# Shaping a minibinder against a Capnocytophaga mobilisation domain protein

The target is a bacterial mobilisation domain-containing protein from Capnocytophaga, and the sequence used may be just one domain of it. The binding site is mostly helical, with hydrophobic side chains interspersed among polar and charged ones.

Target sequence: MEKTSLNKSKYLILRITESQKERWKRLSAERKTTLTDLIISAVEGNMNVQERREVLKFIEKQDNIFAKIENNINQFAYIANAKKEVHRVELIAFTQRLDEIVKLKAEQNQIFRQIYKLIANDSKNS

The starting binder has 74 residues in four helices: MKKKAKAFEKLAEEEKGKDEVLYNFYKGLAEVFKVFNGEGDFKTVKKILKDLEKATKDEEVKKSIRKRIKILEQ

Backbone model:
């Protein structure tokens, strides 16, 4: 039985696509390590200070944007369900949220492409 | 893999054939959560926006939607 305590401070929470998650799971299994340790090692061992800062900024930005979008979506859904209609203001705000999530996904793909390259280059040096 | 997306899709189905604006609005909400969790795609979001533009009679909403579609195509 693997012992994982609640006090383990090495959590890394990322919002990645399902295909990215599967690819990284396979790579971590090949290297006989956990997914979390694989990512942490790649970031800390192969990224300079500026690159690490950009990854951390993106993670914080993603969480802030998602929380805002979820909050707005729940408010819009509550009003629409109660009134059985959606007005101009809600519709306009909604289309902006769609634009924001697409842009966030594009940034996510760019950042994870960088992380993937670091992991792949580390494998070549082995 | 039960997500909020399923809840919004259920709400959308209740409006299908009744209120096309509200239908597409709920479909869009469901797709936001799918895209964010890695299950949706950009083409589906674009289609939902186009369908919403056709459904609404509000010219200011149509203008906003056209602007968003143009941004997504860049």
């Amino acid at each position: 039985m693997e012992k994982t305590s609640l006090n383990k401070s090495k959590y890394l929470i990322l919002r990645i696509t399902e295909s990215q998650k599967e690819r990284w799971k396979r790579l971590s299994a090949e290297r006989k390590t956990t997914l979390t340790d694989l990512i942490i090692s790649a970031v800390e061992g192969n990224m300079n200070v500026q690159e690490r800062r950009e990854v951390l900024k993106f993670i914080e930005k993603q969480d802030n944007i998602f929380a805002k979008i979820e909050n707005n979506i729940n408010q819009f859904a509550y009003i629409a369900n109660a009134k059985k209609e959606v007005h101009r203001v809600e519709l306009i705000a909604f289309t902006q949220r769609l634009d924001e999530i697409v842009k966030l996904k594009a940034e996510q793909n760019q950042i994870f492409r960088q992380i993937y390259k670091l992991i792949a280059n580390d494998s070549k040096n082995s | 893999m039960k997500k909020k997306a399923k809840a919004f899709e259920k709400l959308a189905e209740e409006e299908k054939g009744k209120d096309e604006v509200l239908y597409n609005f709920y479909k869009g909400l469901a797709e936001v959560f799918k895209v964010f969790n890695g299950e949706g795609d950009f083409k589906t979001v674009k289609k939902i926006l186009k369908d919403l533009e056709k459904a609404t009679k509000d010219e200011e909403v149509k203008k906003s939607i056209r602007k968003r579609i143009k941004i997504l195509e860049q």

All structures and binding outcomes here come from scoring computer-modelled interfaces, and none is measured. Each candidate applies one or two swaps to the binder and is compared with the working design, the best version so far.

## The interface along helices 2, 3 and 4

Problem: What happens when V45L lengthens a side chain in the binder's helix 3?

Solution: The swap brings a predicted gain and enters the working design. Valine packs against target L98, whereas leucine only grazes it, so this contact does not explain the result. Elsewhere, binder M1 and L22 pick up contacts, while binder L49 and L72 lose target T95 and V102, respectively. Leucine generally suits helices better than valine, which may help.

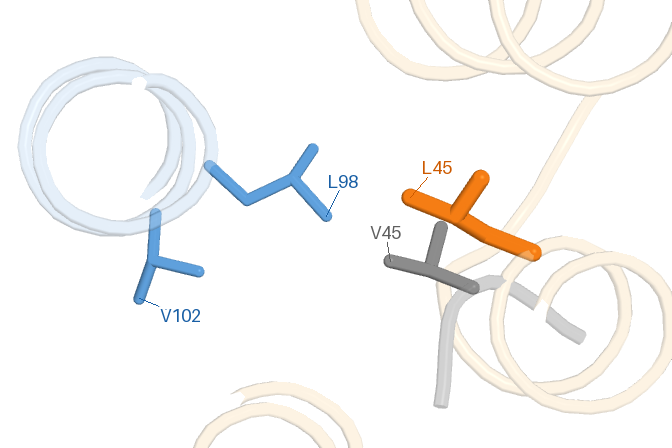
V45L is shown near target L98 and V102, with the old side chain gray, the new one orange and target residues blue. The close-ups each come from a single predicted structure, whose polar contacts are dashed; some don't hold up in repeat predictions, and the text doesn't count them.

Problem: How does V32M, in helix 2, compare?

Solution: It is inferior by the score, so valine stays. Binder V32 rests against target I73 and I101, but the methionine candidate has no reliably modelled binding arrangement. A short, branched side chain may fit between these isoleucines more readily than a long one.

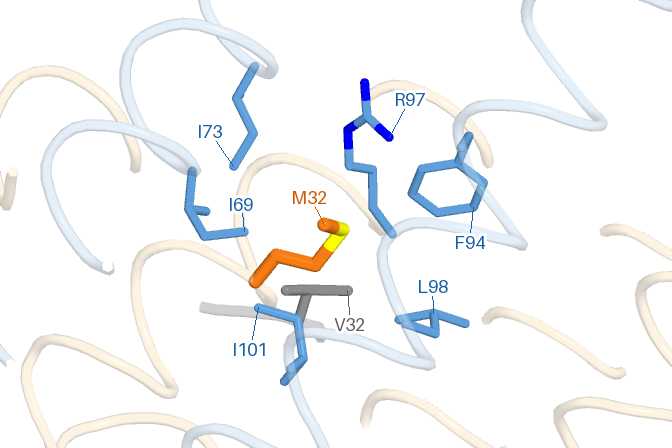
V32M is shown with target residues including I73, F94, L98 and I101.

Problem: What does V61W do in helix 4?

Solution: The result is a large predicted loss, and the swap is dropped. Binder V61 nestles against target R88, L91 and I92. With tryptophan, the model cannot place the binder with confidence. The double ring is plausibly too bulky for this spot.

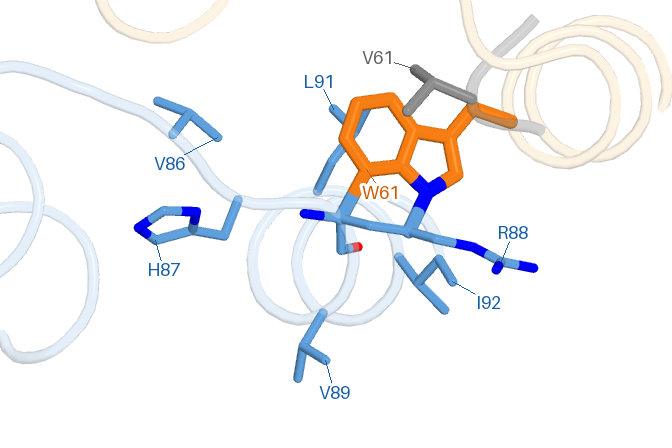
V61W is shown with target residues including R88, L91 and I92.

Problem: How do F36M in helix 2 and S64A in helix 4 fare together?

Solution: The pair is superior by the score, and both swaps are kept. Binder F36 contacts target I65, I69, I101, L104 and K105, with a backbone hydrogen bond to Q108. Methionine settles on a smaller target patch, F66 and I69. Binder A64 gives up serine's hydrogen bond to target T95 and only brushes I92 and T95.

Nearby, binder Y26 gains a hydrogen bond to the backbone of target N81, and binder F42 reaches target I101. Methionine's flexibility or alanine's preference for helices could contribute, but neither swap can be credited alone.

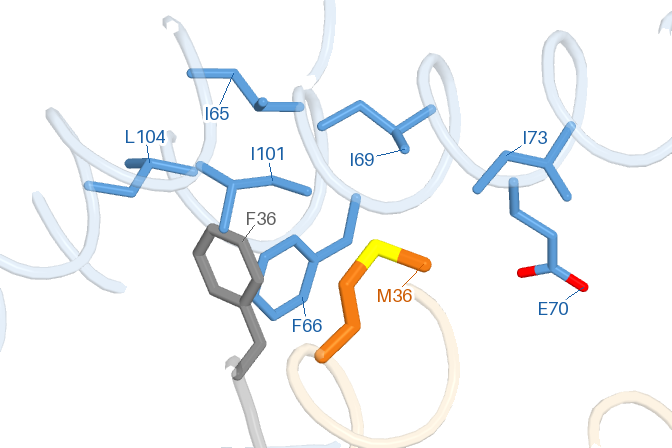
F36M is shown with target residues including I65, F66, I69 and I101.

Problem: What follows from combining M36P in helix 2 with L52F in helix 3?

Solution: This candidate is far inferior by the score and is set aside. In the working design, binder M36 meets target F66 and I69, and binder L52 meets target L91. After the swaps, the binder's placement is uncertain. Proline may distort the helix, or phenylalanine may crowd its neighbours, and the two effects cannot be separated.

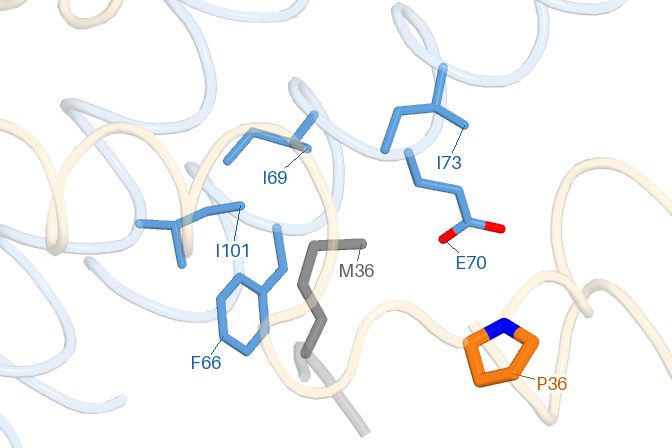
M36P, laid onto the earlier design's pose, is shown with target residues including F66 and I69.

## Around target F94 and along the rim

Problem: What is the effect of enlarging a helix 2 ring with F25W?

Solution: A predicted loss follows, so phenylalanine remains. Binder F25 sits among target F76, A80, V86, E90, L91 and F94. Tryptophan keeps most of these, trading E90 for A77. However, binder Y26 loses target A80 and its hydrogen bond to the N81 backbone, and binder L29 loses target F76. The larger ring seems to fit at its neighbours' expense.

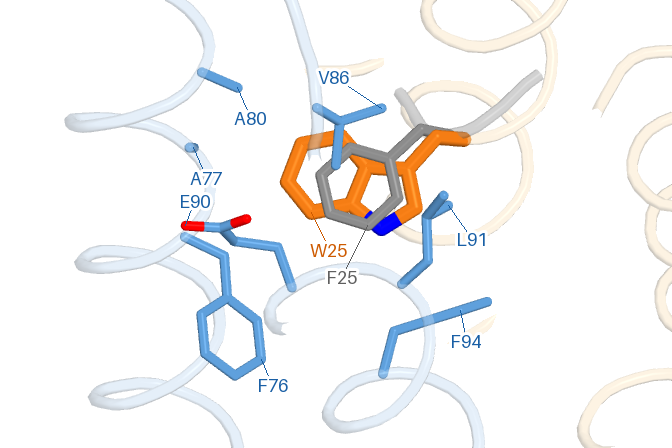
F25W is shown with target F76, A77, A80, V86, E90, L91 and F94.

Problem: Where does L11F, in helix 1, leave the design?

Solution: The candidate is inferior by the score and is not kept. Binder L11 just grazes target N81, and phenylalanine makes no consistent target contact. So small a contact change explains little, though a polar asparagine offers an aromatic ring little hydrophobic surface.

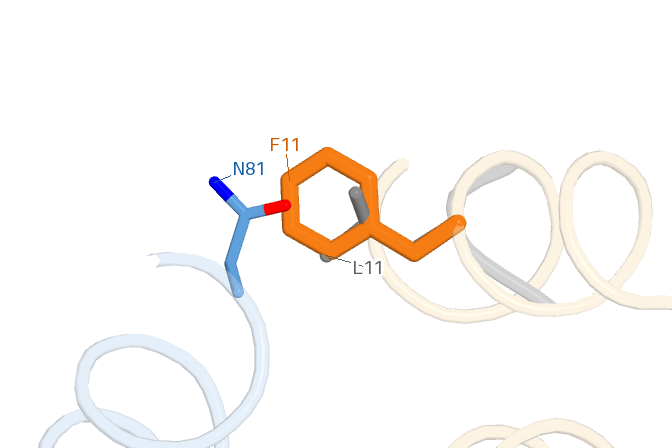
L11F is shown with target N81.

Problem: What comes of D41W, in the loop between helices 2 and 3?

Solution: The predicted loss is large, and aspartate stays. Binder D41 makes only marginal contact with target R15, and the tryptophan candidate yields no dependable model of the complex. Aspartate just before a helix often caps it, so the swap may disturb the binder's own structure. It also removes a negative charge near an arginine.

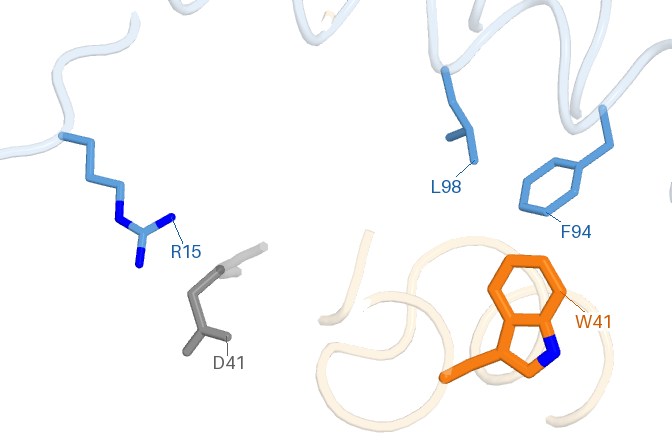
D41W, laid onto the earlier design's pose, is shown with target R15, F94 and L98.

Problem: What does adding a side chain to helix 2 with G28F do?

Solution: The score is essentially unchanged, and the working design keeps glycine. Binder G28 hardly reaches target F94, while phenylalanine lies against F94, T95 and L98. A few contacts also appear elsewhere, but binder F25 loses target F94, binder V32 loses target I101, and binder L49 loses target L98. The new ring appears largely to take over surface that was already covered.

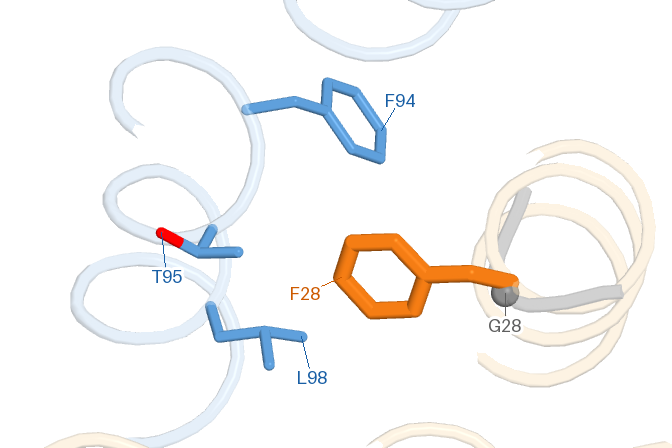
G28F is shown with target F94, T95 and L98.

Problem: How does the binder respond to F25M?

Solution: It is much inferior by the score, and the swap is discarded. Phenylalanine fills the target pocket lined by F76, A80, V86, L91 and F94, whereas methionine leaves the binding arrangement unresolved. Hydrophobicity alone is apparently not enough here, and a flat, rigid ring probably matters.

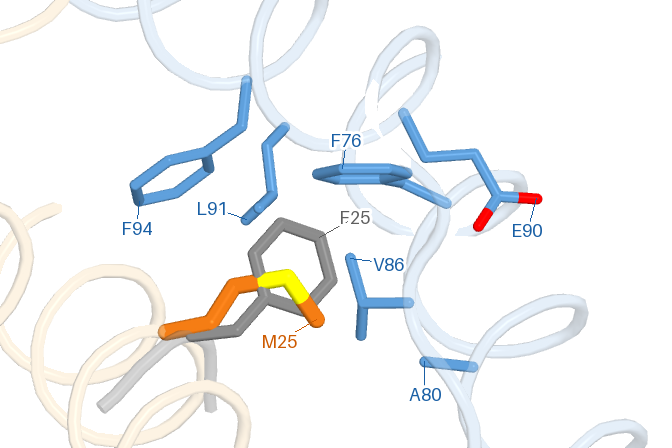
F25M is shown with target F76, A80, V86, E90, L91 and F94.

## The flanking contacts of helices 3 and 1

Problem: What happens when F42E puts a charge at the start of helix 3?

Solution: This gives a predicted loss, so F42 is retained. The binder's phenylalanine covers target I101, V102 and K105, while glutamate holds only V102 and forms no salt bridge with the lysine. Binder V35 picks up target I101 and K105, but other packing disappears, and binder E39 comes near the like-charged target E18. The patch seems to prefer nonpolar cover.

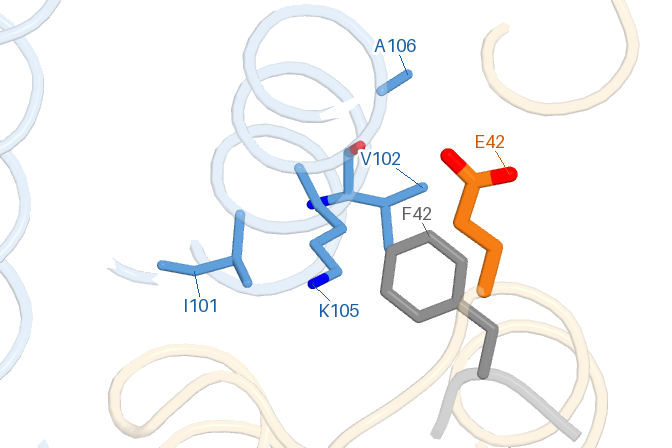
F42E is shown with target I101, V102, K105 and A106.

Problem: How does F8L, in helix 1, turn out?

Solution: Leucine is superior by the score and joins the working design. Binder F8 presses against target I73 and A77, and leucine touches both only lightly. The contacts do not account for the gain, although a smaller side chain might let the neighbouring helix settle more comfortably.

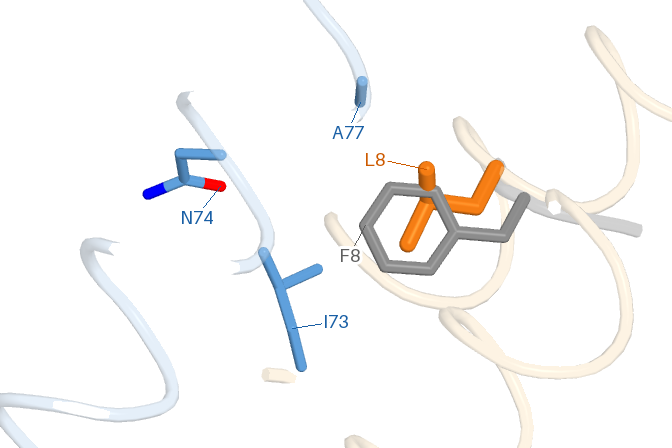
F8L is shown with target I73, N74 and A77.

## Helix 2 and its adjoining loop

Problem: What difference does the added hydroxyl of F25Y make?

Solution: The candidate is about level by the score, so phenylalanine stays. Tyrosine keeps target A80, V86, L91 and F94 but loses F76 and E90, while binder D58 gains packing against target R88. Alongside the tryptophan and methionine results, this suggests that the pocket favors a single six-membered ring.

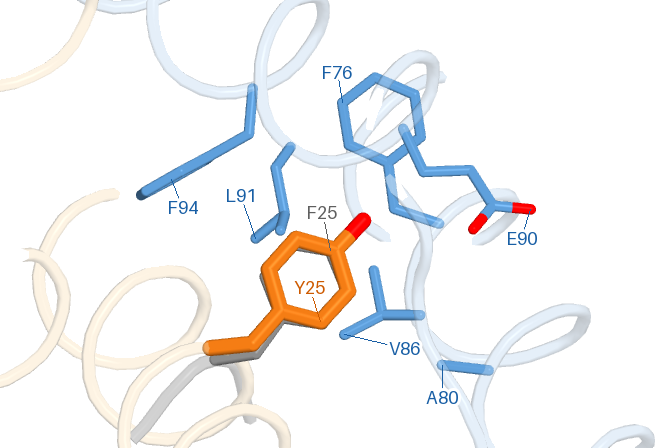
F25Y is shown with target F76, A80, V86, E90, L91 and F94.

Problem: What results from L29M, in the middle of helix 2?

Solution: There is a predicted gain, and methionine is carried forward. Both side chains contact target I73, F76, A77 and F94. Elsewhere, binder L45 now packs against target L98, and binder V21 loses target L91. With the same partners before and after, the benefit may come from unbranched methionine adapting more closely to the two target rings.

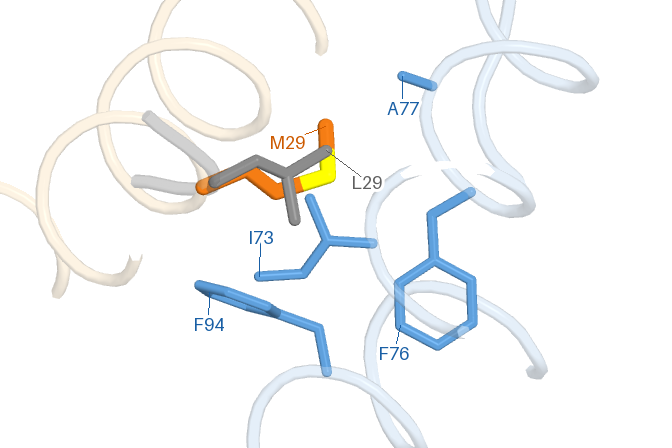
L29M is shown with target I73, F76, A77 and F94.

Problem: How does G38Q, in the loop after helix 2, affect the design?

Solution: It causes a large predicted loss, and glycine is retained. Binder G38 only skims target T17 and E18, yet the glutamine candidate cannot be positioned reliably on the target. Glycine can adopt backbone angles that strain other residues, and this turn may depend on them.

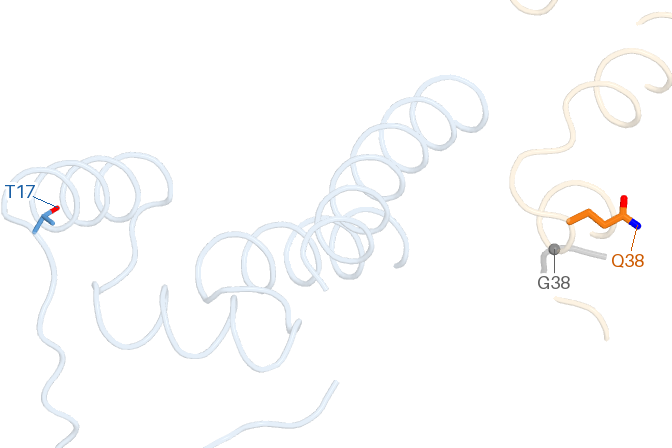
G38Q is shown with target T17.

Problem: What does V35I change near the end of helix 2?

Solution: The outcome is a near tie by the score, and the swap is not adopted. Valine and isoleucine both make only glancing contact with target I101. Binder V61 gains target I92, while binder F42 loses target V102. The extra carbon seems to find little to engage.

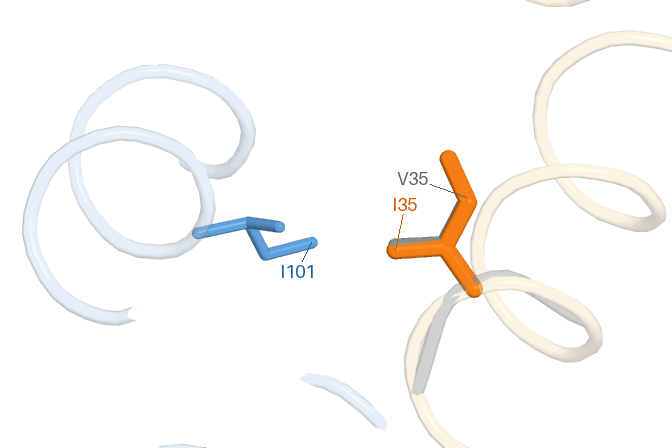
V35I is shown with target I101.

## What the target favors

The best design carries F8L, L29M, F36M, V45L and S64A. It is far superior to the start by the score, and its interface is modelled with confidence.

Final sequence: MKKKAKALEKLAEEEKGKDEVLYNFYKGMAEVFKVMNGEGDFKTLKKILKDLEKATKDEEVKKAIRKRIKILEQ

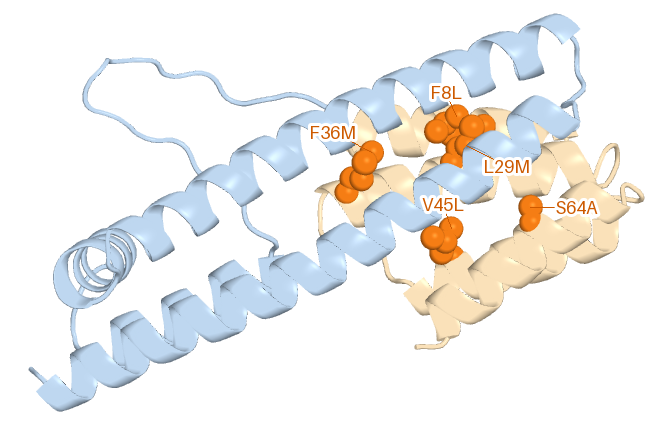
The whole final complex is shown with the target pale blue, the binder pale orange and side chains that differ from the start as orange spheres.

The predictions favor a well-fitted hydrophobic face centred on the binder's helix 2. Binder position 25 suits phenylalanine or tyrosine in the pocket by target A80, V86, L91 and F94. Position 29 suits flexible methionine against target F76 and F94, and position 32 compact valine between target I73 and I101. Binder F42 covers target I101, V102 and K105, and binder V61 sits against target R88 and L91. Leucine is preferred over the original residues at binder positions 8 and 45, while M36 and A64 are supported only as a pair.

Polar contacts border this face in the final model, though no swap tests them directly. Binder K4, D58 and R68 form salt bridges with target E70, R88 and D99, respectively, and binder Y26 hydrogen-bonds to the backbone of target N81.

The predictions discourage extra bulk at binder positions 11, 32 and 61, tryptophan or methionine at 25, glutamate at 42, and M36P combined with L52F. They also favor keeping the binder's loop residues G38 and D41, even though both scarcely reach the target.